The target was ADP ribosylation factor 3: MGNIFGNLLKSLIGKKEMRILMVGLDAAGKTTILYKLKLGEIVTTIPTIGFNVETVEYKNISFTVWDVGGQDKIRPLWRHYFQNTQGLIFVVDSNDRERVNEAREELMRMLAEDELRDAVLLVFANKQPPSHHPPSHHPPSPTPPHPAHPILTPLPTPHRHSPQPPLIPPQDLPNAMNAAEITDKLGLHSLRHRNWYIQATCATSGDGLYEGLDWLANQLKNKK

The starting binder was this nanobody, numbered sequentially along its chain: QVQLVESGGGVVQPGRSLRLSCAASGSISSIAVMGWYRQAPGKQRELVASIYIETGSTNYADSVKGRFTISRDNSKNTMYLQMNSLKPEDTAVYYCYALQESKEGAKPSGVDEYWGQGTQVTVSS

Here is the predicted structure of the unmutated complex.
């Protein structure tokens, strides 16, 4: 499985440094996707409280992942990661109707960044397994990590998290948004001069990841 | 696969009304979203209104809320845009669109999009 994604990226391996950003609201499935790619060791960097960055280096390609949303004061730190970015993956939880408008707003803020104006956009409409019940006790946003001692503070993972097997298989949920609804609710057809594509995925099974990355790799190999 | 045919555009005075129609034909059973975009000369195209077929919910641009109404006649596979209280800034080419979920076998995969040819709406005194 990891080898098939490495094979997709072969056409991008070269002398020029390249970054692929993968962003979305917390709990959209980004870390699960990153583990599923099996491209290398995931390195977590914590530049400040409330902003964790996960990175995988694969040859000249850097996959860099963080949650959008949260405090506006940390957004200037994101600009460090916009350099050499030619691909942007935006992950949306297909079951999270309550936050799809927030996801749209964050996507549009990212796409308005000058350094990202030429980036190719891949949207993953990601299906996740049902929660085991108790999200009713709403813990919410991830607690920001304490910056004092990395070994003494828990890493700020979504608590469902650590890449464990799903507790139950993915299931069709009656209220899930399909990719057409997500396309419209994110406003993707208003995008001007943006090369974009949407792919339905299930990160825990890996469904759709190959197809999405194949599209992305083909778009990126044709860039200068 | 899906063909969209628009009608109802024209030239009207400010304050008047028009009704645009968009007839869908072909493989229409899996259409998930229909709606209208518009584009004035020299401007980016913008969403006017959309309707989500499964739920009937609607979405409108702020500039048309309260004046425009999107609706659908399921028996005719036709979508309408009722445009009331028209203003000169509503002048544009209006494009009907439809989004259909793509499948590979039984699994959803991506999204197919279809666009009409556009119909001109001109609001001038």

Every structure and outcome here was predicted by computer, and none was confirmed by experiment.

## Mutant 1: A32->D/S102->R

With A32->D/S102->R, predicted affinity rose sharply. In the binder's CDR1, alanine had only grazed target N178 and A180, whereas aspartate rested against both and hydrogen-bonded to N178. In CDR3, arginine brushed target Y197 where serine had had no steady partner, and neighbouring E101 gained contact with target A179. A carboxylate pairing with an asparagine amide plausibly helped, but the mutations shared the credit. This became the running best.

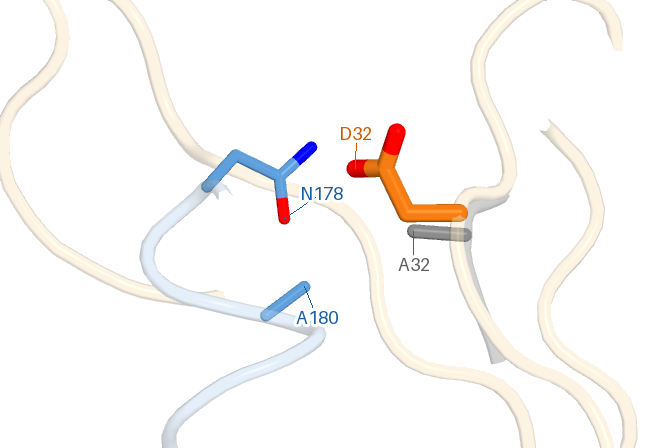
A32->D is shown beside target N178 and A180, with the old side chain gray, the new one orange and target residues blue. Only one of the repeated predictions is pictured each time, with dashes for its possible hydrogen bonds; only those that persist from model to model count as bonds in the text.

## Mutant 2: L99->K

L99->K, in CDR3, was predicted to be very harmful. Leucine had nestled against target A180, T183, D184 and H189, and with lysine the binder could not be placed reliably. Burying a charge there probably cost too much, even with an aspartate nearby. Leucine stayed.

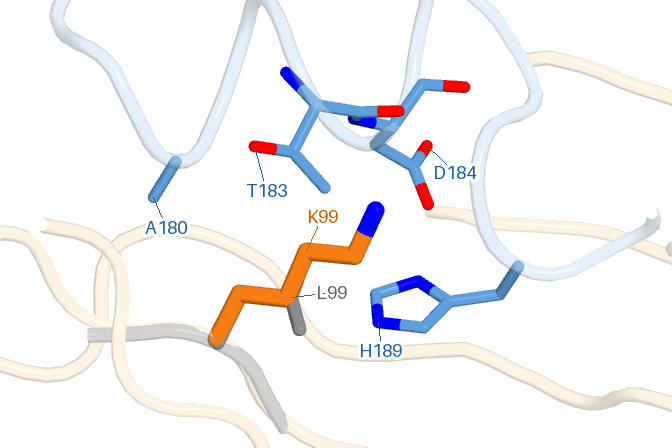
L99->K is overlaid on the earlier pose, with target A180, T183, D184 and H189.

## Mutant 3: A106->G

Further along CDR3, A106->G outperformed the running best in silico and was carried forward. Neither alanine nor glycine touched the target consistently, so the contacts did not explain the gain. Perhaps glycine's more permissive backbone let the loop settle more comfortably.

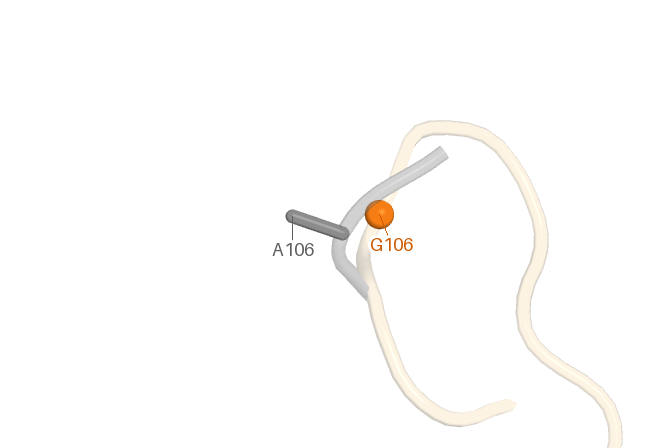
A106->G is shown with no target residue near enough to draw.

## Mutant 4: Y97->F/K107->G

Predicted affinity fell steeply with the CDR3 pair Y97->F/K107->G, and neither mutation was kept. Tyrosine had leaned on target D184 and hydrogen-bonded to it, while lysine had formed a salt bridge with target D207. Without the hydroxyl and the positive charge, no convincing complex emerged. Either loss, or both, could have been responsible.

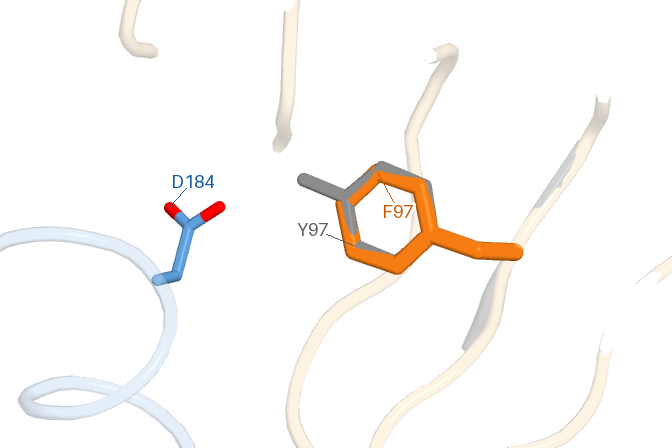
Y97->F is shown next to target D184.

## Mutant 5: L99->S

Back at position 99, L99->S made the modelled interface deteriorate badly. Where leucine had spanned target A180, T183, D184 and H189, serine just skimmed A180. Binder N59 gained a hydrogen bond to target D184, but binder Y97 no longer packed against that residue. Serine seemed too small and polar to stand in for leucine, and the running best held.

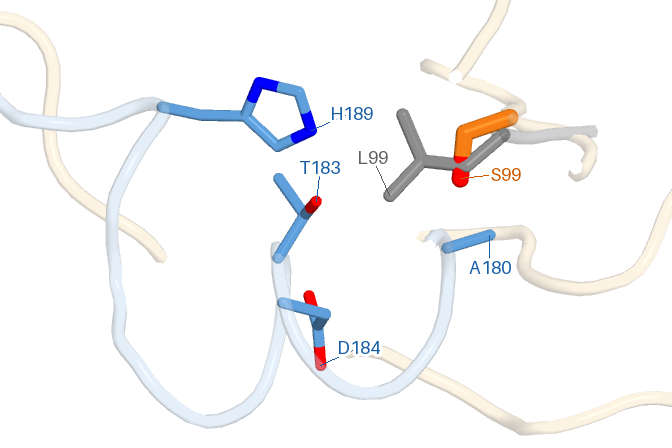
L99->S is shown among target A180, T183, D184 and H189.

## Mutant 6: D32->T/Y52->F

D32->T/Y52->F underperformed by a wide margin in silico and was dropped. Aspartate had hydrogen-bonded to target N178. The tyrosine, in CDR2, had lain against target E181, D184 and K185 and hydrogen-bonded to D184. The mutant's placement was uncertain, so although disrupting those bonds was a reasonable explanation, neither mutation could be singled out.

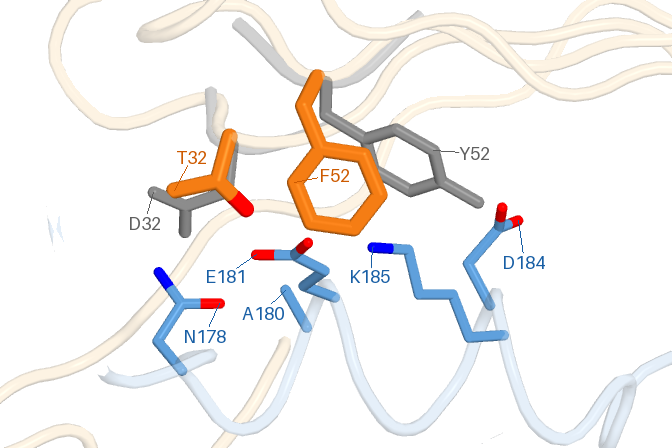
D32->T/Y52->F is overlaid on the earlier pose, with target N178, A180, E181, D184 and K185.

## Mutant 7: Q100->M

Q100->M left predicted affinity essentially unchanged. Glutamine and methionine alike made only glancing contact with target A180, which suggested that this CDR3 side chain contributed little, despite sitting right next to binder L99. The running best kept its glutamine.

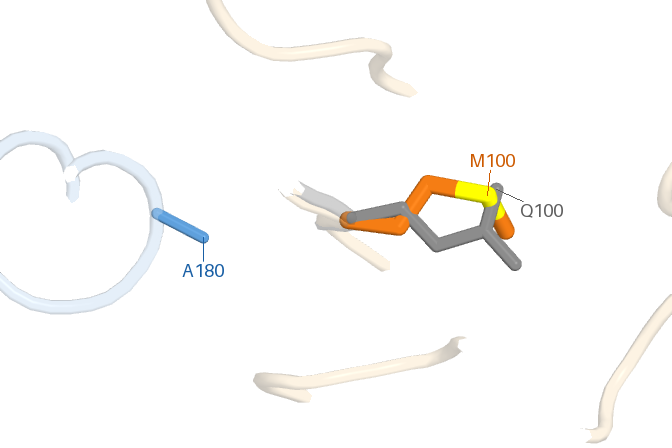
Q100->M is shown near target A180.

## Mutant 8: D32->M

With D32->M, predicted affinity decreased greatly. Aspartate had bonded to target N178 and rested on A180, while the methionine mutant found no dependable binding position. The missing hydrogen bond was probably only part of the story, since the starting alanine had lacked it too and still docked. Methionine's bulk may have added to the problem, and aspartate remained.

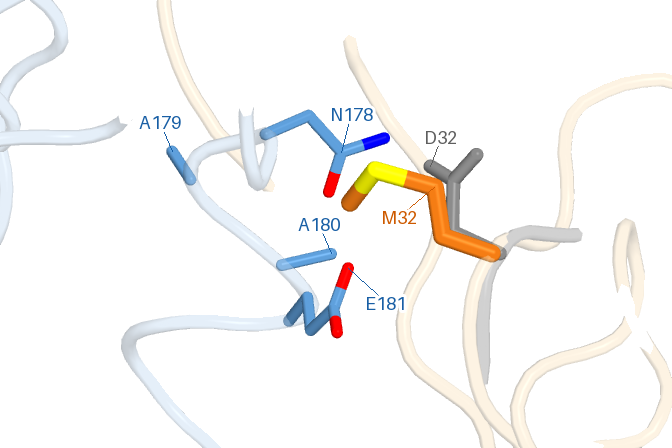
D32->M is overlaid on the earlier pose, with target N178, A179, A180 and E181.

## Mutant 9: Y52->E/L99->S

The combination Y52->E/L99->S was predicted to be severely harmful and was discarded. Tyrosine and leucine had both pressed on the target helix around D184, and without them no trustworthy arrangement appeared. Glutamate might have been repelled by target E181 and D184. However, L99->S had already done great damage alone, so glutamate's share was unknown.

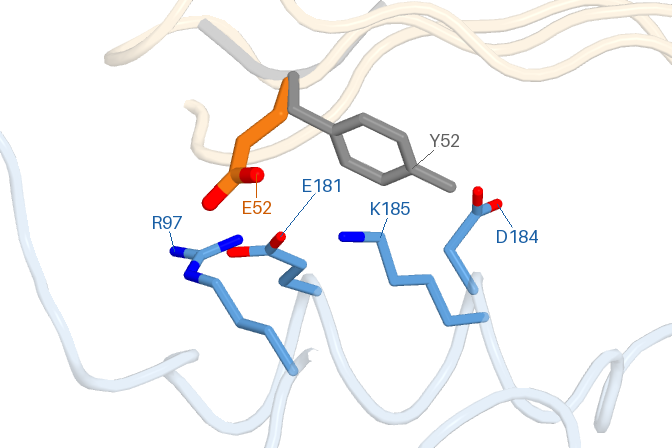
Y52->E is overlaid on the earlier pose, with target R97, E181, D184 and K185.

## Mutant 10: E54->G/E113->S

With E54->G/E113->S, the modelled interface improved, giving a new running best. Position 54, in CDR2, had no stable target contact before or after. In CDR3, E113 had touched and hydrogen-bonded to target H189, which serine scarcely reached, and binder L99 lost its contact with H189 as well.

So why the gain? The contacts did not say. Removing negative charge from a binder facing an acidic helix might have helped, but neither mutation was tried alone.

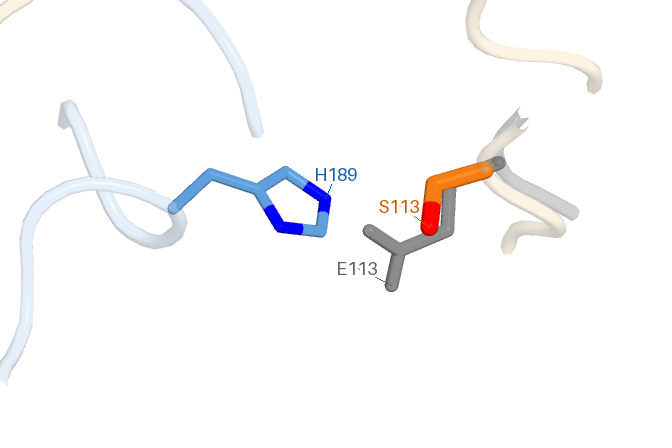
E113->S is shown beside target H189.

## Mutant 11: E101->K

A charge reversal in CDR3, E101->K, caused a large fall in predicted affinity. Glutamate had sat against target N178 and A179 and hydrogen-bonded to the A179 backbone. Lysine retained only the N178 contact. A backbone NH needs an acceptor, which lysine's side chain cannot supply, and that likely explained the loss. Glutamate was retained.

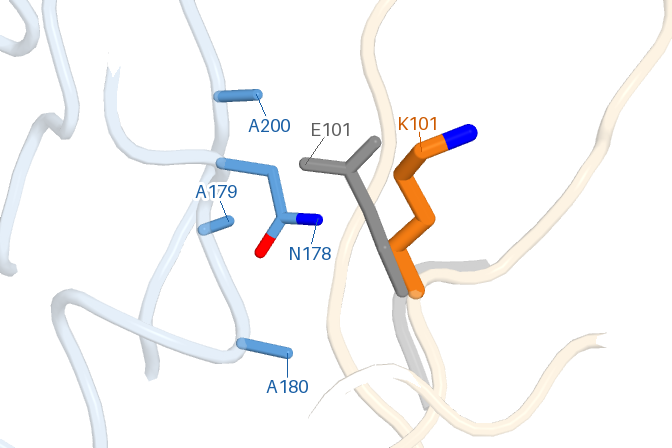
E101->K is shown with target N178, A179, A180 and A200.

## Mutant 12: R102->K/G110->A

Also in CDR3, R102->K/G110->A underperformed in silico and was not kept. Arginine had by now formed a hydrogen bond to target Y197, whereas lysine found no lasting partner. Glycine had lightly touched target Y197 and I198, and alanine brushed only Y197. Nearby, binder P108 gained contact with target A200, but binder S109 lost its backbone-to-backbone hydrogen bond to that residue. Lysine's shorter reach or alanine's more restricted backbone could each have disturbed the loop.

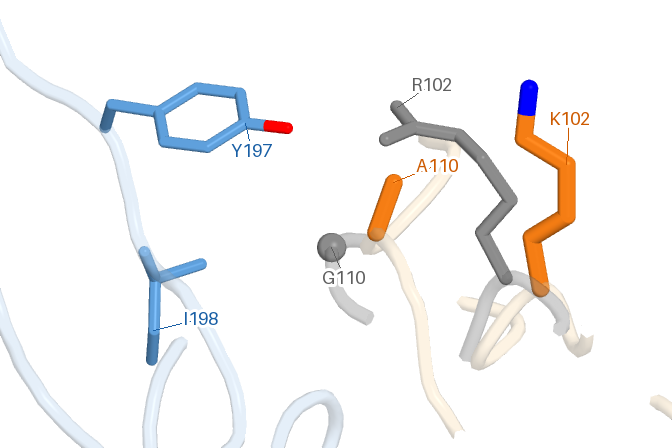
R102->K/G110->A is shown alongside target Y197 and I198.

## Mutant 13: L99->Q

The modelled interface deteriorated greatly with L99->Q. Leucine had packed against target A180, T183 and D184. Glutamine kept T183 and hydrogen-bonded to target H189 and the A180 backbone, but the binder shifted. Its V33 came away from target D184, and its framework residues Q44 and R45 lost their bonds to the backbone of target S190 and H189, respectively. The new polar bonds apparently could not replace a nonpolar fit, and leucine stayed.

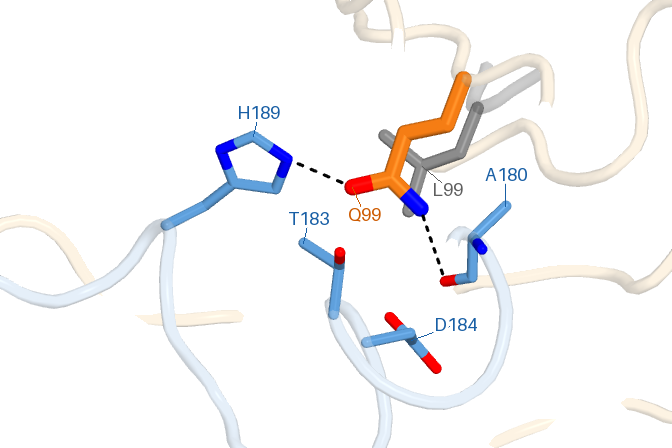
L99->Q is shown among target A180, T183, D184 and H189.

## Mutant 14: D32->A/R102->S

D32->A/R102->S restored the starting residues at both positions, and predicted affinity decreased. The hydrogen bonds to target N178 and Y197 disappeared, and binder E101 stopped packing against target A179. Binder S109 gained a bond to target Q199, while binder E104 came near the like-charged target E211. This supported the value of D32 and R102 as a pair, and both were retained.

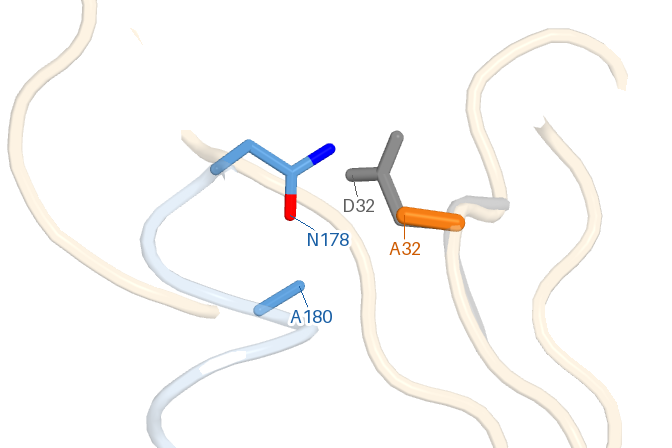
D32->A is shown with target N178 and A180, the old binder overlaid on the new pose.

## Mutant 15: V33->H

In CDR1, V33->H was predicted to be highly harmful. Valine had fitted against target A180 and D184, whereas histidine lay against A180 and E181. Binder Y52 and L99 both lost their packing on target D184, and Y52 lost its hydrogen bond there too. The larger ring probably crowded its neighbours off the helix. The running best was unchanged.

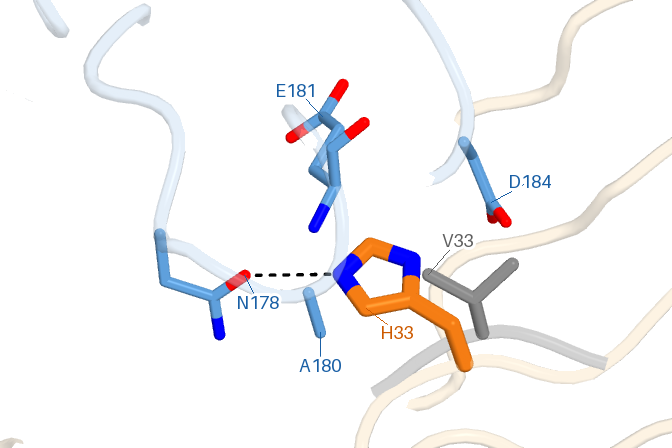
V33->H is shown with target N178, A180, E181 and D184.

## What the predictions favoured

The overall best was mutant 10, carrying A32->D/E54->G/S102->R/A106->G/E113->S. Its interface was modelled with confidence, and its predicted affinity was far above that of the starting nanobody.

Its sequence was: QVQLVESGGGVVQPGRSLRLSCAASGSISSIDVMGWYRQAPGKQRELVASIYIGTGSTNYADSVKGRFTISRDNSKNTMYLQMNSLKPEDTAVYYCYALQERKEGGKPSGVDSYWGQGTQVTVSS

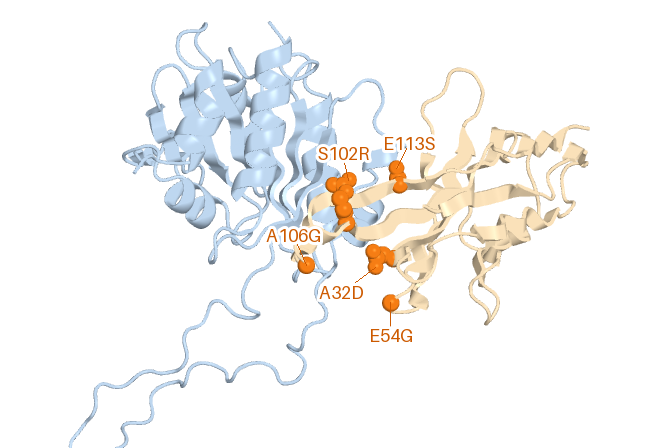
The final complex is shown with the target pale blue, the binder pale orange and side chains that differ from the start as orange spheres.

So what did this target want? The predictions favoured a close fit around the target helix bearing A180 and D184. The binder supplied nonpolar packing through compact V33 and through L99, while the hydroxyl-bearing S50, Y52 and Y97 hydrogen-bonded to D184.

Around that core, they favoured acceptors at binder D32 and E101, facing target N178 and the A179 backbone, and long basic side chains at binder R102 and K107, reaching target Y197 and D207. Those basic residues were only ever mutated alongside others. Binder S109 paired with the backbone of target A200, binder V111 added nonpolar packing, and framework residues Y37, Q44, R45 and W115 held the target's H189 to R192 stretch, though none of these was varied. Glycine was preferred at binder position 106, as was G54 together with S113, for reasons the contacts left open.

The predictions argued against polar or charged residues at binder position 99, bulk at 32 or 33, and a positive charge at 101. Less directly, since the evidence came from double mutants, they also argued against removing the tyrosine hydroxyls that met target D184.